Student: A tryptophan sits among the strands at this site on the target, a 3-keto-disaccharide hydrolase domain-containing protein from Verrucomicrobiota. The binder is a nanobody, and both chains are numbered sequentially.

Target: MLRTALRRSQKRQGLRHSKTLSRLLLALGLATISTQAAEPLYQNDFEKTEIGEVPDDFLVLDGGFEVKAEGGKKFLELPGAPLDSFGFMFGPSARHGNEISARMFGTKKGRRYPVFGLALNGVNGFRLQVAPAKRSIELLKGKDIVTKTTFRWGGGSWLRLSLDVQQTGDAEWTISGRVWEDGKKAPSKPTLTHKETKEPRNGKPSIWGSPYSGTPIRYDDIVVKKLAK

Starting nanobody: QVQLVESGGGLVQAGGSLRLSCAASGIIIRFYIMAWYRQDPGKQRALVARIISGEPIEYDDSVKGRFTISRDNAKNTVHLQMNSLKPEDTAVYYCNAEKAFSDKEYWGQGTQVTVSS

Here is the predicted structure of the unmutated complex.
């Protein structure tokens, strides 16, 4: 029996029998805790974008990105061809103090793997990427790998990536990257760190992919947030 | 085949203006970081101005306020408006196209700018 006069009229995300209690608990939690998580500066789970399209707020630099769906969940896909580097920008520009995170899914085909990642500080800024054919995770400044570590991943699963840039001293900025399996806890220590002595450039966050033949890349759950100091 | 063809260089009196143009073929400039570099005799090329969609335009401090980079995506052309020219601006100016996070990079052959005192 459908009883709720407001059962789905207020949006799907907020209209269940337990939604009033959930909203009251969130409201009470928010009202009583001054250290509560801040609203993200940007988020996109692709659920509001039509299949076959890209979000209106993306600046696509290159690539045939489009939203697809599988099992009732939408995500952004980059096709497995042509062989090039592709990416898009979104969200607010910043120099530091922010974190970008996302889920990324890559497949392999034989010995072929895609390369995929996310970035801060514009196109010549900092990029964290997974390079499975090289068995590595790499942190780049512009085109240059500034640090890397060994990473073994067989493809066909979702990874979580995060990258942040924080001022850690008067003339010190620390760039921290993390890569872990989706569904597990984020690592407490960064997977990679790099330090700069000059303030990073102002620029937008971005997401990138370099597919190989037959290795499409999927992206989901993009978040940009301001980190507490 | 990618080509970047610069034009608009020449001789100008100090305080004058020139407008450089870079016509691109074989690439779509909207997808590239477009830039002007200049090279003084005996030195390496130095960035003058850089433009890419969705990012703040970047200028070398010595030209800020005097030079303006712009692009016309419909004509696939990048421009450098150079005002209040100084003898120190005398150099060969090069158009550059670079794809972000890629090894793809292209250069024009350059155009001479000479500013007389």
């Amino acid at each position: 029996m459908l009883r709720t006069a407001l059962r789905r009229s207020q949006k799907r995300q907020g209209l269940r029998h337990s939604k009033t209690l959930s909203r009251l608990l969130l409201a009470l939690g928010l009202a009583t805790i001054s250290t509560q998580a801040a609203e993200p500066l940007y988020q996109n789970d692709f659920e509001k974008t039509e299949i076959g399209e890209v979000p209106d707020d993306f600046l696509v630099l290159d690539g045939g990105f489009e939203v697809k769906a599988e099992g009732g969940k939408k995500f952004l896909e980059l096709p497995g061809a042509p062989l090039d580097s592709f990416g898009f920008m979104f969200g607010p520009s910043a120099r530091h103090g922010n974190e970008i995170s996302a889920r990324m899914f890559g497949t392999k085909k034989g010995r072929r793997y895609p390369v995929f990642g996310l970035a801060l500080n514009g196109v010549n800024g900092f990029r964290l990427q997974v390079a499975p054919a090289k068995r590595s995770i790499e942190l780049l400044k512009g085109k240059d790998i500034v640090t890397k570590t060994t990473f073994r991943w067989g493809g066909g699963s979702w990874l979580r990536l995060s990258l942040d840039v924080q001022q850690t001293g008067d003339a010190e900025w620390t760039i921290s990257g993390r890569v872990w399996e989706d569904g597990k806890k984020a690592p407490s220590k960064p997977t990679l760190t790099h330090k700069e002595t000059k303030e990073p450039r102002n620029g937008k966050p971005s997401i990138w992919g370099s597919p190989y033949s037959g290795t499409p890349i999927r992206y989901d759950d993009i978040v940009v947030k301001k980190l507490a100091k | 085949q990618v080509q970047l063809v610069e034009s608009g260089g020449g001789l100008v009196q100090a305080g004058g203006s020139l407008r450089l143009s870079c016509a691109a073929s074989g690439i779509i400039i909207r997808f590239y970081i477009m830039a002007w570099y200049r090279q003084d005799p005996g030195k390496q090329r130095a960035l003058v101005a850089r433009i890419i969609s969705g990012e703040p335009i970047e200028y070398d401090d010595s030209v800020k306020g005097r030079f303006t980079i712009s692009r016309d995506n419909a004509k696939n052309t990048v421009h450098l408006q150079m005002n209040s020219l100084k003898p120190e601006d005398t150099a060969v100016y090069y158009c550059n196209a670079e794809k972000a996070f890629s090894d793809k990079e292209y250069w024009g052959q350059g155009t001479q700018v000479t500013v007389s005192s």

What does the nanobody substitution S53A do?

Tutor: Every structure and effect on binding here comes from computation, not experiment. Ser53, in CDR2, rests against the target's Leu59. Predicted binding is essentially unchanged, so the starting design remains the incumbent, our best so far. Alanine only grazes Leu59, Leu61 and Met89, suggesting the hydroxyl contributes little.

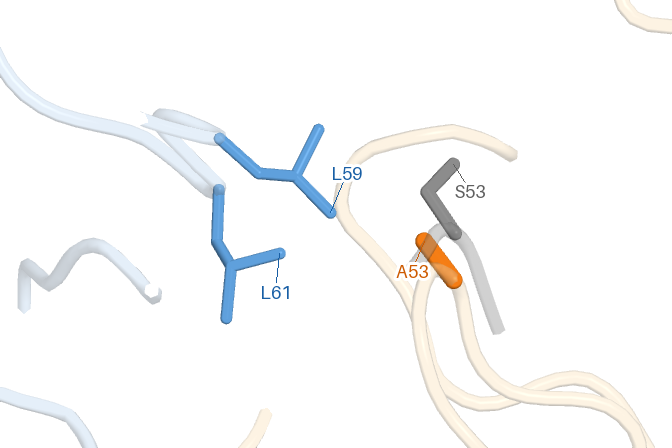
S53A beside the target's Leu59 and Leu61, with the old side chain gray, the new one orange and target residues blue. These views use one predicted model apiece and draw its polar contacts as dashes; the discussion ignores those that don't recur across predictions.

Student: What about R50Q+E55M+F101S?

Tutor: In CDR2, Arg50 lies near the target's like-charged Arg201, while Glu55 touches Met89 and Gly122 and hydrogen-bonds to Val123's backbone. Phe101, in CDR3, packs against Val123 and Trp208, its backbone bonding to Ser85. Computed binding goes down sharply, and no reliable pose emerges. Losing both an aromatic ring and a hydrogen-bonding carboxylate could explain it, but the three effects cannot be separated.

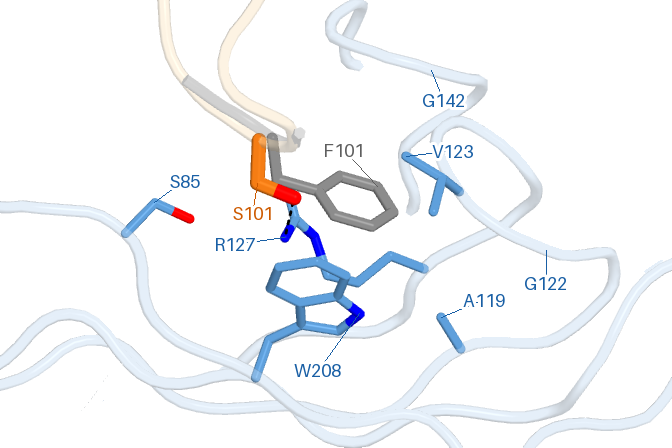
F101S, with target residues including Ser85, Val123 and Trp208.

Student: And E55K alone?

Tutor: This replaces the glutamate that bonds to the target's Val123 backbone. The design comes out behind in the prediction. Its placement is uncertain, but lysine cannot accept a hydrogen bond, and its charge may sit poorly near the target's Arg201 and Lys204.

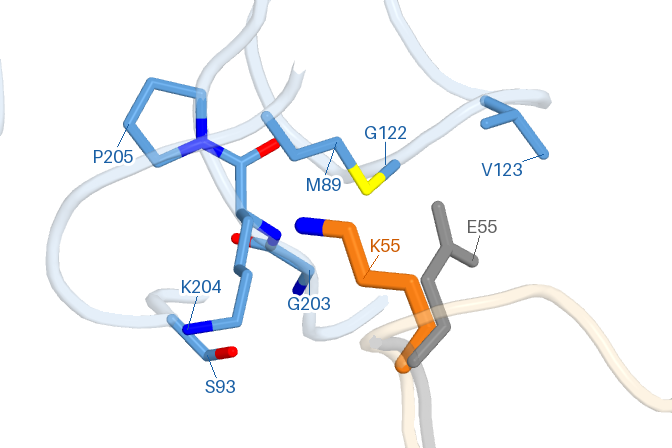
E55K laid onto the earlier design's pose, near the target's Met89, Gly122, Val123 and Lys204.

Student: How does I33L+G54L fare?

Tutor: Ile33, in CDR1, packs against the target's Val123, and Gly54 brushes Leu59, Met89 and Lys204. The predicted effect is negative. Leu33 still meets Val123, but Leu54 finds no stable partner. Despite new contacts elsewhere, the nanobody's Glu55 loses its backbone bond and its Met89 contact. Replacing a flexible glycine may distort CDR2, though Leu33 could share the blame.

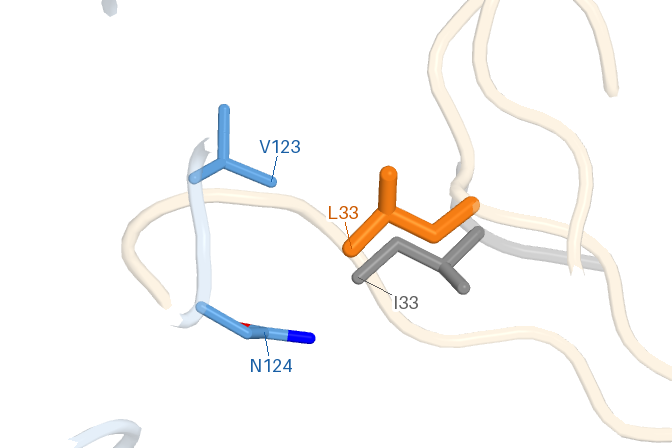
I33L beside the target's Val123 and Asn124.

Student: What happens with F101W?

Tutor: Phe101 lies against the target's Val123 and Trp208. With tryptophan, predicted binding is improved, making this the incumbent. Trp101 keeps those partners and adds Leu61, Phe86, Gly87, Phe88 and Ser206. It hydrogen-bonds to Ser206, and its backbone bonds to Asn124 as well as Ser85. The larger ring probably fills this largely nonpolar hollow better while offering an NH donor, outweighing some packing lost by the nanobody's Ser53 and Lys99.

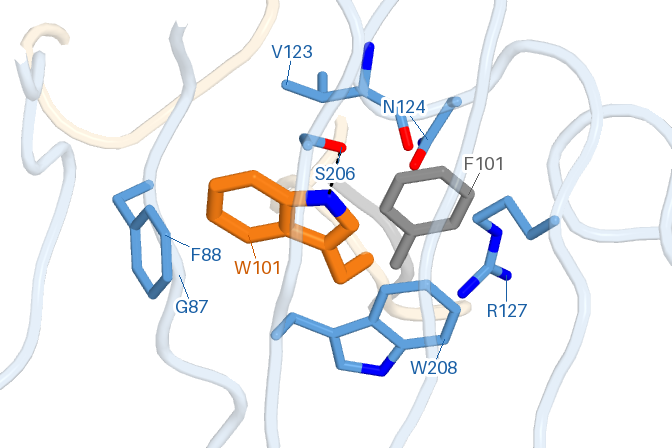
F101W among target residues including Phe88, Val123, Ser206 and Trp208.

Student: And adding F31H+I52L?

Tutor: Phe31, in CDR1, rests on the target's Leu61 and Asp62, and Ile52 on Leu61 and Val123. The pair comes out ahead in the prediction and is carried forward. His31 hydrogen-bonds to Asp62 and to Leu61's backbone, while Leu52 keeps isoleucine's partners. A polar ring plausibly suits that acidic edge better, although neither substitution is tested alone.

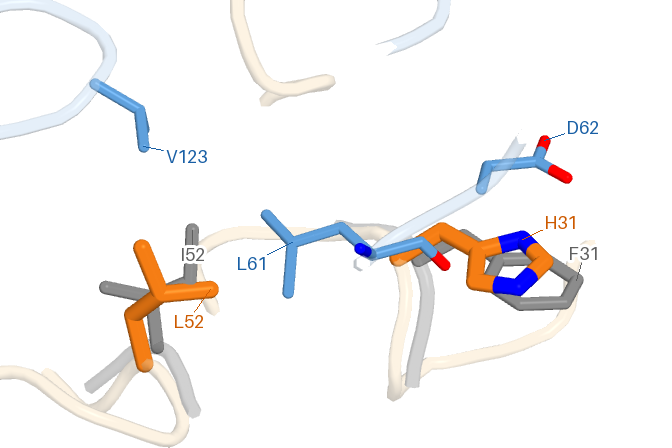
F31H+I52L with the target's Leu61, Asp62 and Val123.

Student: What does S53P do?

Tutor: Ser53 now only skims the target's Leu59 and Met89. Computed binding stays about level, and the incumbent stands. Proline lightly touches those two and Leu61, and the nanobody's Glu55 gains a salt bridge to Arg201, with no evident benefit. Position 53 seems peripheral.

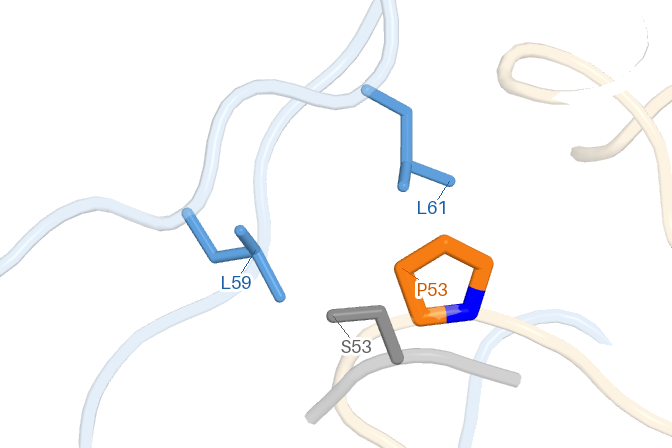
S53P near the target's Leu59 and Leu61.

Student: How about I33V+W101Y+D103Y?

Tutor: Ile33 contacts the target's Val123 and Asn124, Trp101 occupies the hollow by Trp208, and Asp103 leans on Lys143. The predicted effect is strongly negative. Val33 scarcely reaches Val123. Tyr101 still bonds to Ser206 but loses Phe86 and Phe88, and the nanobody's His31 loses its bond to Asp62. Tyr103 gains bonds to the backbones of Val123 and Gly142, yet these apparently cannot offset the thinner central packing. No single substitution can be blamed.

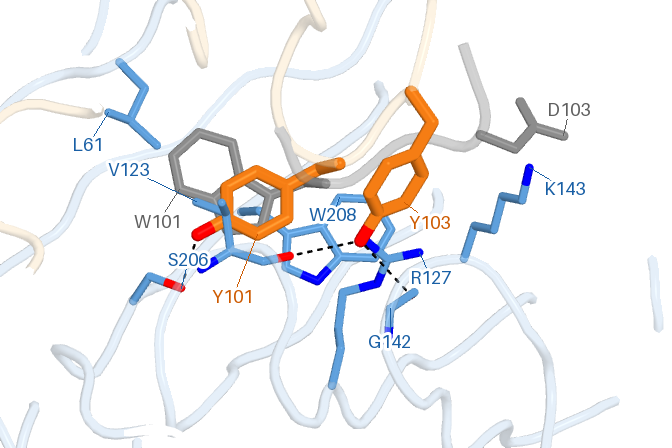
W101Y+D103Y with target residues including Val123, Lys143, Ser206 and Trp208.

Student: And S53P+K104R?

Tutor: Ser53 has only its glancing contacts, while Lys104, in CDR3, forms a salt bridge with the target's Asp84. Predicted binding is about the same, so neither is kept. Proline again makes little contact, and arginine preserves the bridge, suggesting that either positive side chain serves.

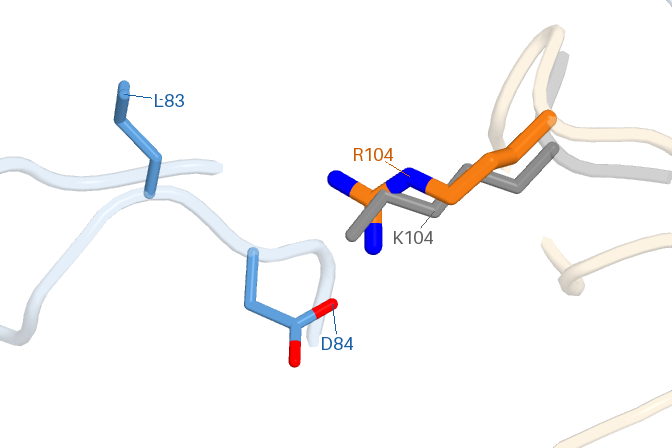
K104R beside the target's Leu83 and Asp84.

Student: What comes of R30N+L52D?

Tutor: Arg30, in CDR1, hydrogen-bonds to the backbone of the target's Val60 and Leu61, and Leu52 packs against Leu61 and Val123. Computed binding goes down. Neither new residue holds a lasting contact. Aspartate is a poor match for two nonpolar partners, though the lost arginine bonds might also matter.

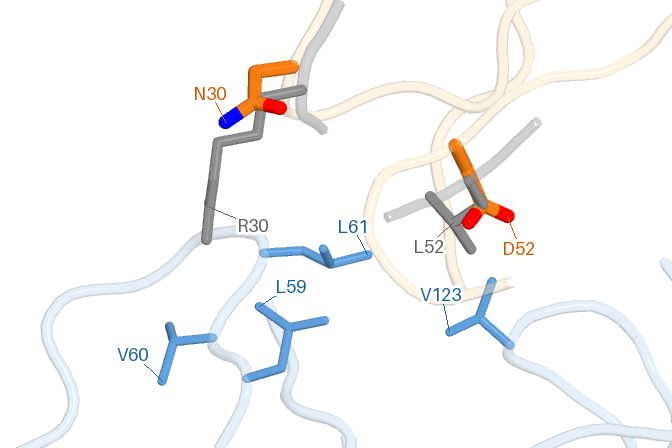
R30N+L52D near the target's Leu59, Val60, Leu61 and Val123.

Student: What about I33L+E55G+E98S?

Tutor: Ile33 touches the target's Val123 and Asn124, Glu55 meets Met89 and bonds to Val123's backbone, and Glu98, in CDR3, bonds to Asn124. This design falls behind the incumbent in the prediction. Leu33 retains only Val123, Gly55 just brushes Leu59, and Ser98 has no consistent partner. Together they probably loosen the hold on the target loop carrying Val123 and Asn124.

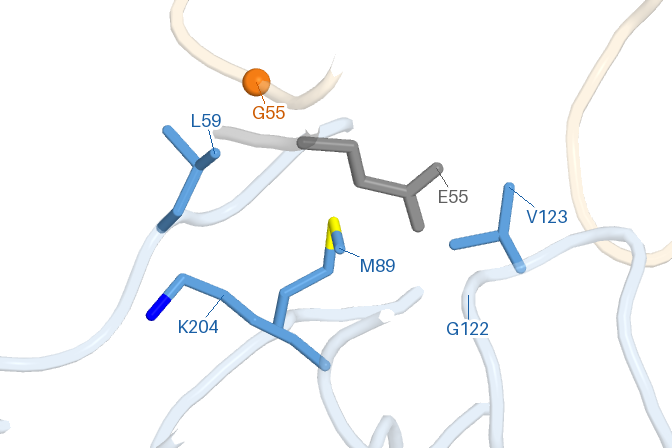
E55G with target residues including Leu59, Met89 and Val123.

Student: And R30S by itself?

Tutor: It removes the arginine that bonds to the target's Val60 and Leu61 backbone. Predicted binding is effectively unchanged, and the incumbent stays. Serine hardly touches Leu61, so those bonds appear dispensable. That points toward L52D as the costlier part of R30N+L52D, although serine is not asparagine.

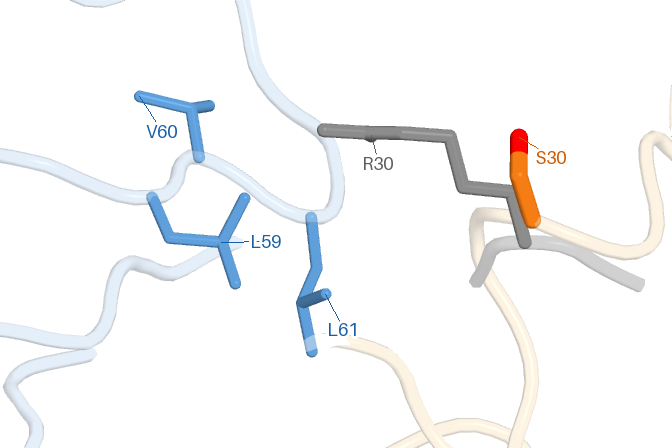
R30S near the target's Leu59, Val60 and Leu61.

Student: How does S53P+E58K+A100P do?

Tutor: Ser53 grazes the target's Leu59 and Met89, Glu58 now barely reaches Arg201, and Ala100, in CDR3, packs against Val123. Computed binding goes up, giving a new incumbent. Pro100 contacts both Leu61 and Val123, Pro53 settles against Leu61, and Lys58 has no steady partner. The nanobody's Glu98 gains a salt bridge to Lys143, while Ile33 loses its packing on Asn124. Pro100 may add nonpolar contact and stiffen the loop beside Trp101, but it is not isolated, and S53P alone was neutral.

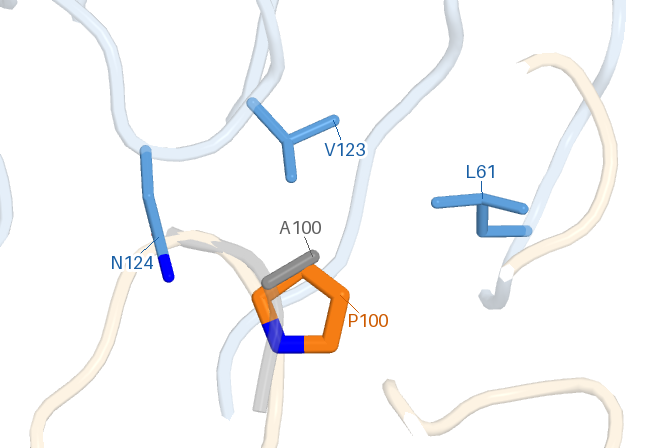
A100P with the target's Leu61, Val123 and Asn124.

Student: And I33R?

Tutor: Ile33 now sits only lightly against the target's Val123 and Asn124. Predicted binding is greatly reduced, and no dependable pose is found. A long, charged side chain probably cannot fit beside Val123, so even a light contact can mark a restrictive position.

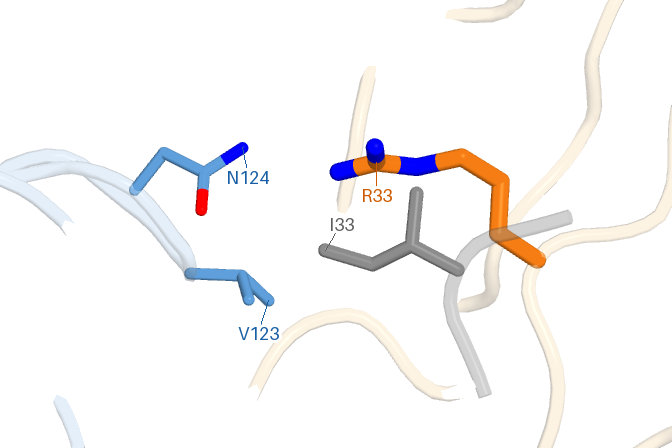
I33R beside the target's Val123 and Asn124.

Student: Which design is best overall, and what does this target want?

Tutor: The best carries F31H+I52L+S53P+E58K+A100P+F101W. It comes out far ahead of the start in the prediction, with a confidently modelled interface.

Its sequence: QVQLVESGGGLVQAGGSLRLSCAASGIIIRHYIMAWYRQDPGKQRALVARILPGEPIKYDDSVKGRFTISRDNAKNTVHLQMNSLKPEDTAVYYCNAEKPWSDKEYWGQGTQVTVSS

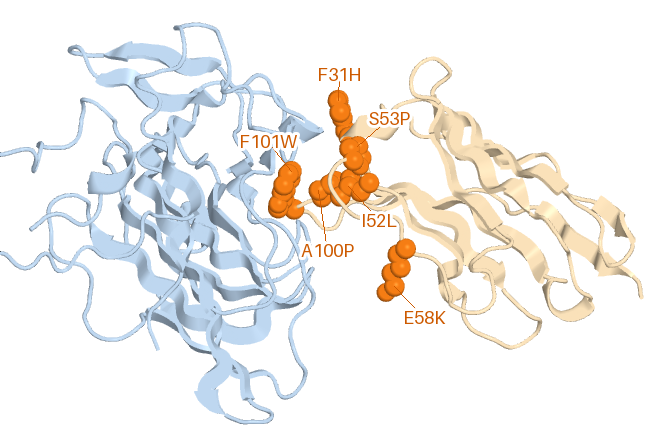
The final complex, with the target pale blue, the nanobody pale orange and side chains that differ from the start as orange spheres.

Tutor: The predictions favor tryptophan at nanobody position 101, filling the hollow by the target's Phe88 and Trp208 and bonding to Ser206. Around it, they favor nonpolar residues against Leu61 and Val123, namely Leu52 and Pro100, with isoleucine retained at 33.

At the rim, the favored design pairs its His31 with the target's Asp62, Glu55 with Val123's backbone, and Glu98 with Asn124 and Lys143. Its Glu105 also bridges to Lys143, Lys99 to Asp62 and Asp84, and Lys104 to Asp84, where arginine serves equally. Positions 30 and 53 tolerate the small residues tried alone.

The predictions disfavor arginine at 33 and lysine at 55. On the weaker evidence of combined substitutions, they also argue against a smaller residue at 101, aspartate at 52, leucine at 54, and stripping the glutamates from 55 and 98.